The target is a DUF3108 domain-containing protein from Gemmatimonadetes.

Target sequence: MRLLGALLLSPLLAGLPAPPPLSAQELDAGHLYLREAGRRVGTERFRVWRTGSTVNAAASVEMVQRTAWLVRLQMDPDLLPVKYEIREGVSAIVSGERFPDRVRFHFATPEGERWKHYPVQDAAAILERGVAHHYLVLVRALRAAPDGRLRAILPLDNRTVTVRLAARTEESVSLGEESVDATRYDVEMEGARHRVWLDADDRLLRVLDAEGREALRAPAGS

Starting nanobody, numbered sequentially along the chain: EVQLVESGGGLVQPGGSLRLSCAASGRTFSLEVMAWFRQAPGQEREFVAGITLAISYTLYADSVRGRFTNSRDNSKNTLYLQMNSLRAEDTAVYYCAAGTFRFGSGTLRAENYDYWGQGTLVTVSS

All structures and effects described here are computational predictions, assessed at the binding interface, rather than measurements.

Step 1 makes the binder edits L31I, E32N, Y57I and F103R. In CDR1, L31 and E32 have no steady contacts. Y57 in CDR2 lies against target S60, A68, W69, L70 and G89, and F103 in CDR3 covers target R72, Q74, K83, Y84 and E85. The set is predicted to be strongly affinity-reducing and is discarded. No reliable pose emerges. Losing both aromatic rings and bringing a positive charge near target R72 and K83 may contribute.

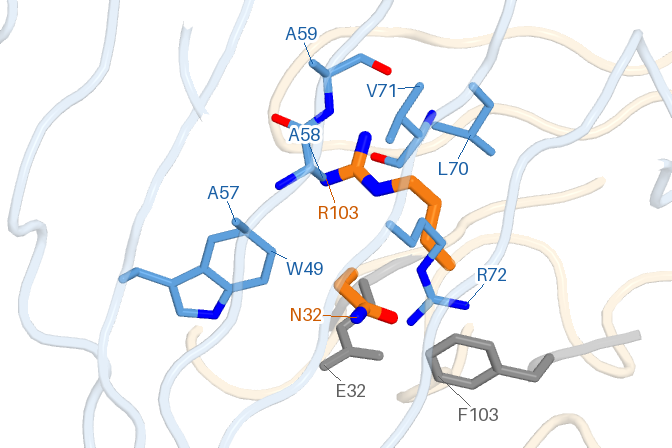
F103R and E32N overlaid on the baseline pose near target W49, L70 and R72, with old side chains gray, new ones orange and target residues blue. Here and below, any dashes link polar atoms that lie close in one sampled model; only those that persist from model to model count as bonds in the text.

Step 2 combines I55E and L59S in CDR2. I55 rests on target strand residues R45, F46, A58, A59, S60 and L70, and L59 on target loop residues G89 and V90. This form is predicted to perform far worse than the baseline, which stands. The binder cannot be placed confidently, plausibly because polar side chains replace hydrophobic packing and burying a carboxylate is costly.

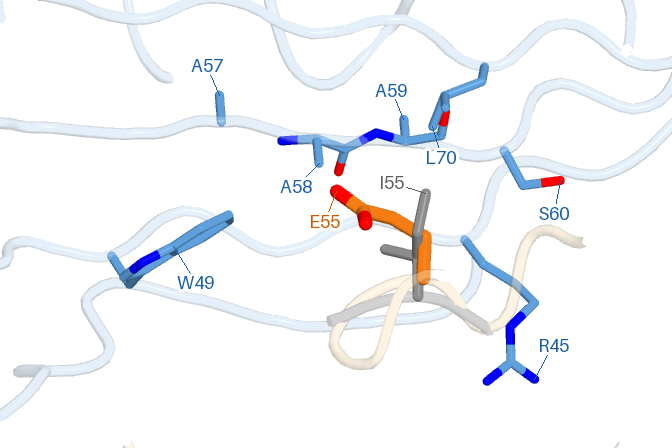
I55E overlaid on the baseline pose among target R45, A58, A59, S60 and L70.

Step 3 introduces S105D and T107F at CDR3 positions without steady target contacts. The modelled binder is likely tighter and becomes the baseline. D105 forms a salt bridge with target R87, while F107 lies against target R87 and V90, and binder L108 loses its contact with that valine. Charge pairing, added packing or both could explain the gain.

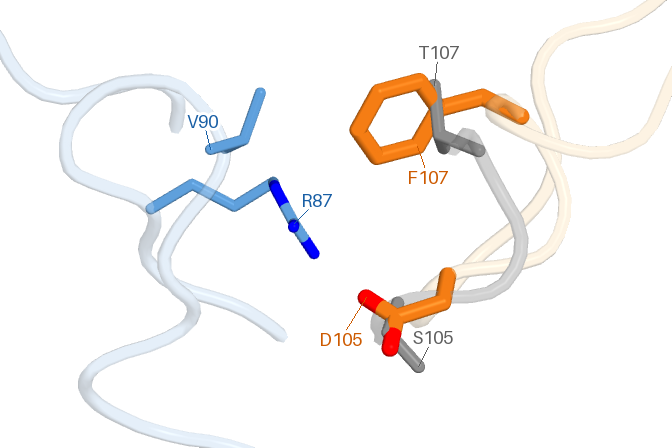
S105D and T107F beside target R87 and V90.

Step 4 makes Y57H, F101L, F103W and F107V. Besides its packing, Y57 hydrogen-bonds to the target backbone at A68 and G89. F101 touches target L70 and R72, F103 the target strands around Q74 and Y84, and F107 target R87 and V90. Predicted binding improves, and all four edits are carried forward. In a shifted pose, H57 trades the backbone bonds for a hydrogen bond to target S60, and W103 covers the same patch with a larger ring. L101 keeps only target R72, and V107 only target R87. Binder F47 now reaches target V90, binder A54 gains a backbone hydrogen bond with target R47, and binder L59 sits on target R87. Any of these changes may help, as no edit is isolated.

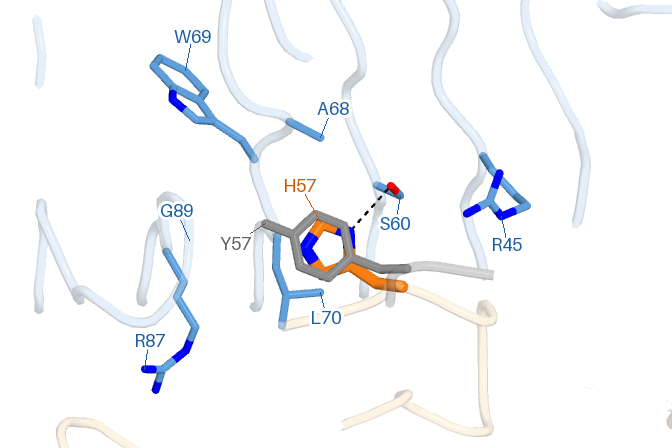
Y57H among target S60, A68, W69, L70 and G89.

Step 5 combines I55L, L101W, R102F and G104H. I55 sits against target F46, R47 and A58 to S60. Backbone hydrogen bonds link L101 and R102 to target R72, and G104 to target E85 and R87. The combination is computed to be strongly affinity-reducing and is dropped. It yields no dependable pose, perhaps because the new rings crowd a stretch of CDR3 whose backbone lies close to the target.

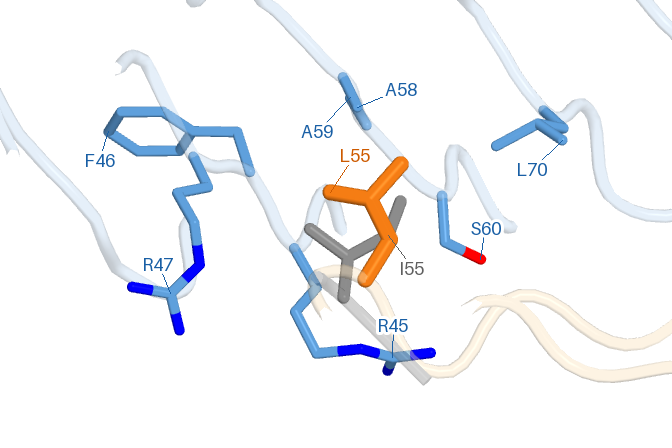
I55L overlaid on the baseline pose near target F46, R47, A58 and S60.

Step 6 pairs L59A with R102K. L59 touches target R87, and R102 has a backbone hydrogen bond with target R72. This form is expected to perform worse than the baseline and is not kept. K102 preserves the bond, but A59 touches target G89 instead, and the pose shifts, costing binder A54 and I55 their contacts with target R47. The smaller alanine may give CDR2 less support.

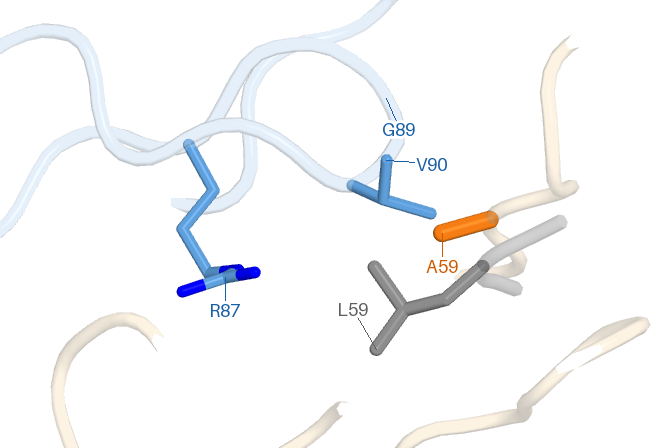
L59A beside target R87, G89 and V90.

Step 7 makes W103F and G104D. W103 covers target R72, Q74 and K83 to E85, and G104 forms backbone bonds with target E85 and R87. The modelled binder is likely much looser, so the baseline stays. Those contacts all persist, but D104 puts a negative charge close to target E85. Since earlier baselines accommodate F103, repulsion is the likelier cause, although the smaller ring may add to it.

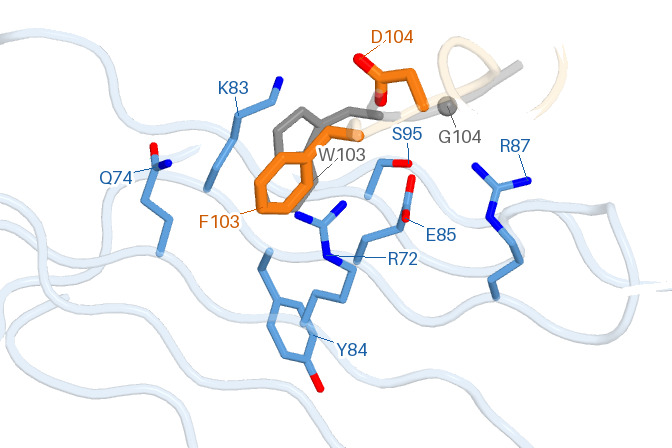
W103F and G104D with target R72, Q74, Y84, E85 and R87.

Step 8 introduces S30R, L101Y, V107N and Y115E. S30 in CDR1 and Y115 in CDR3 lack steady contacts, whereas L101 touches target R72 and V107 target R87. Predicted binding worsens, and the edits are set aside. R30 reaches target P21, and Y101 touches target L70 and R72 and hydrogen-bonds to target E85. However, neither N107 nor E115 engages the target, and binder R102 loses its backbone bond. The losses apparently outweigh the new contacts.

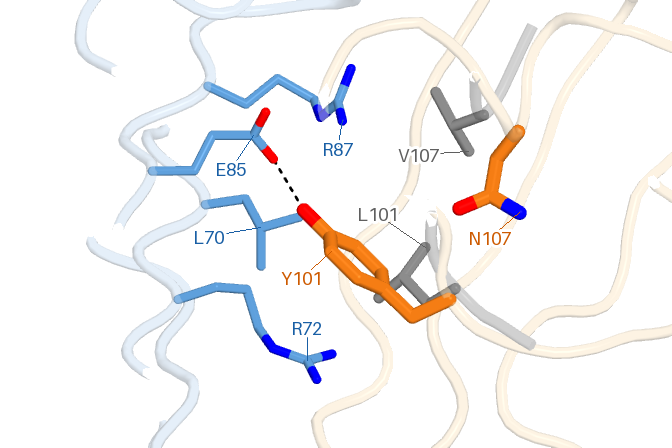
L101Y and V107N with target L70, R72, E85 and R87.

Step 9 combines L59K, T100I and G104V. L59 rests on target R87, T100 in CDR3 has no steady partner, and G104 bonds to target E85 and R87. The prediction is a large reduction in affinity, leaving the baseline unchanged. No clear pose is found. Lysine may be repelled by target R87, and branched valine may not fit where glycine does.

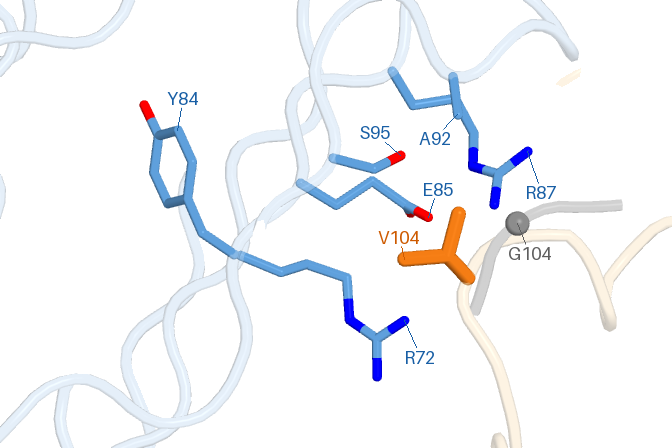
G104V overlaid on the baseline pose near target E85, R87 and S95.

Step 10 pairs H57I with L101P. H57 hydrogen-bonds to target S60 and lies against target A68 to L70, while L101 has packing and a backbone bond with target R72. This form is predicted to perform far worse than the baseline and is discarded. Its placement is uncertain. Isoleucine has no hydrogen-bonding side chain, and proline restricts the backbone and lacks an amide hydrogen, so either could be responsible.

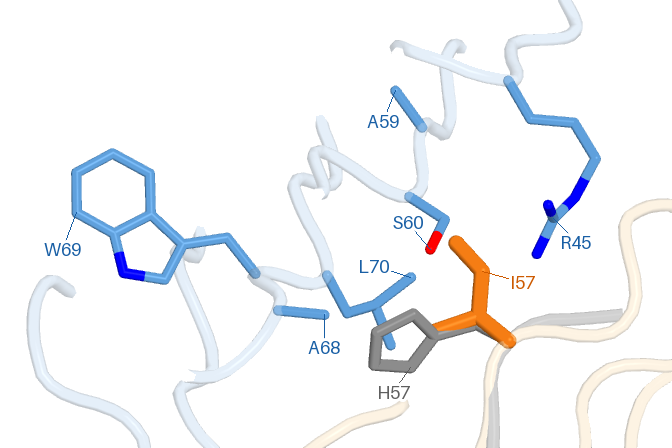
H57I overlaid on the baseline pose near target S60, A68, W69 and L70.

Step 11 makes S30P, A54G and G104N. S30 has no steady contact, A54 in CDR2 bonds to target R47 and touches target W49, and G104 bonds to target E85 and R87. The modelled binder is likely looser than the baseline and is not retained. P30 remains unengaged, and N104 keeps the backbone bonds and adds a hydrogen bond to target S95. G54 only grazes target R47, and binder I55 loses target S60, suggesting weakened CDR2 packing, though a cost from asparagine cannot be excluded.

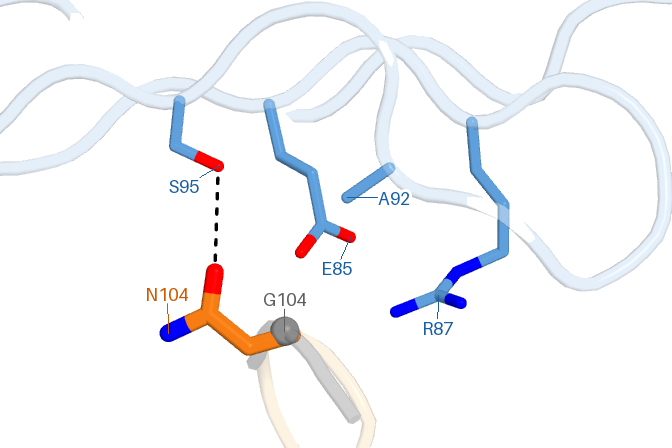
G104N beside target E85, R87, A92 and S95.

Step 12 introduces A54D, L59D, G104K and Y115N. A54 contacts target R47 and W49, L59 target R87, and G104 target E85 and R87, while Y115 has no steady partner. Predicted binding worsens sharply, and the baseline stands. There is no trustworthy pose to explain this, but placing three charges at closely contacting positions may carry a desolvation penalty.

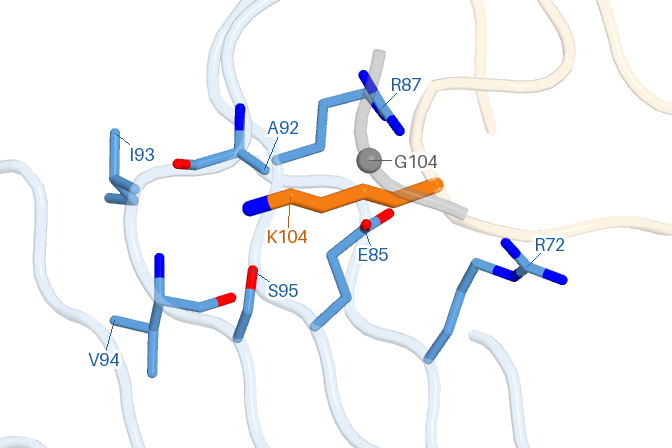
G104K overlaid on the baseline pose near target R72, E85, R87 and S95.

Step 13 combines H57K, L101V, G104D and D114P. H57 bonds to target S60, L101 to target R72, and G104 to target E85 and R87; D114 in CDR3 makes no steady contact. The set is computed to be strongly affinity-reducing and is dropped. The pose is unresolved. The repulsion inferred in step 7 may recur, compounded by loss of the histidine ring.

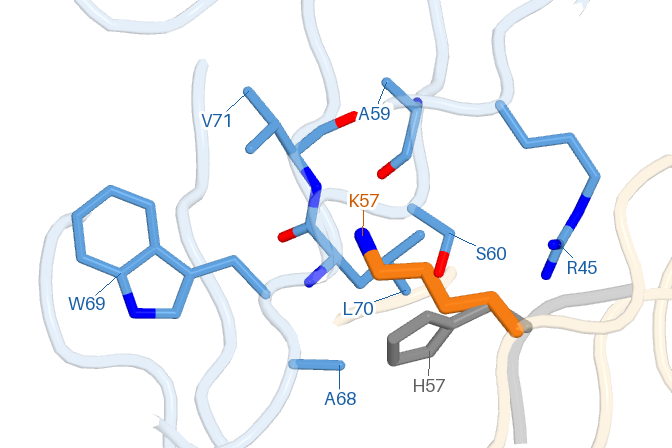
H57K overlaid on the baseline pose near target R45, S60, W69 and L70.

Step 14 makes T52I, L59I and V107F. T52 in CDR2 just brushes target L70, and L59 and V107 both touch target R87. This form is predicted to perform better than the baseline and replaces it. In a shifted pose, I52 packs against target L70, I59 against target G89 and V90, and F107 against target R87. Binder I55 exchanges packing on target R47 for R45, and W103 adds target L73. Binder A54 gives up its hydrogen bond and target W49 to rest on target R47. Fuller hydrophobic packing is a plausible joint explanation.

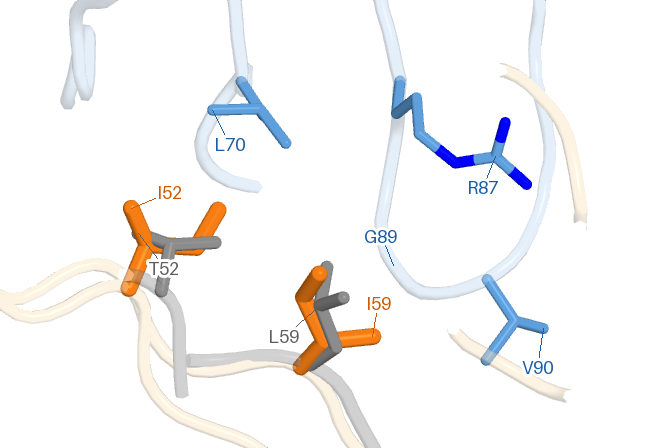
T52I and L59I with target L70, R87, G89 and V90.

The step 14 design is the best overall, with a confidently modelled interface and far better predicted binding than the start. It carries T52I, Y57H, L59I, F101L, F103W, S105D and T107F.

Final sequence: EVQLVESGGGLVQPGGSLRLSCAASGRTFSLEVMAWFRQAPGQEREFVAGIILAISHTIYADSVRGRFTNSRDNSKNTLYLQMNSLRAEDTAVYYCAAGTLRWGDGFLRAENYDYWGQGTLVTVSS

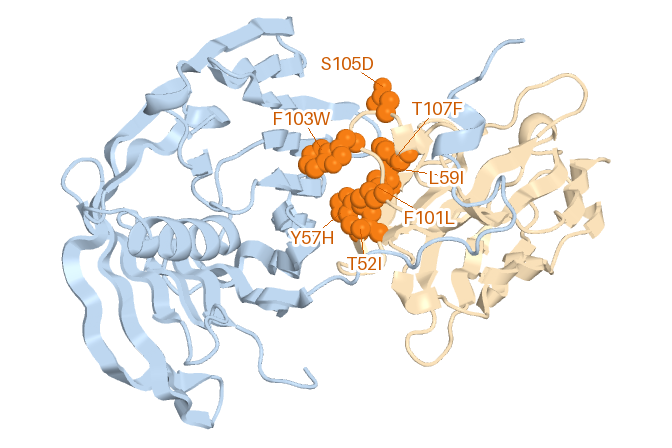
The whole final complex, with the target pale blue, the binder pale orange and side chains that differ from the start as orange spheres.

The predictions favor a binder that meets the target's strands and adjoining loops with CDR2 and CDR3, although the edits come in groups and individual preferences are inferred. In CDR2, they favor alanine at 54 against target R47 and aliphatic side chains at 52, 55 and 59, which cover target L70, the surface around F46 and A58, and the G89–V90 loop, respectively. Position 57 suits a ring that can hydrogen-bond, such as histidine facing target S60.

In CDR3, they favor leucine at 101 on target R72, a large aromatic at 103 across the strands bearing target Q74 and Y84, and glycine at 104, with backbone bonds at 102 and 104 intact. Target R87 suits an aspartate at 105 and a hydrophobic residue at 107. Variants with charged residues at 55, 57 or 103, small or polar residues at 59, proline at 101 or any tested replacement of G104 are all predicted to bind less well, even when they add a hydrogen bond.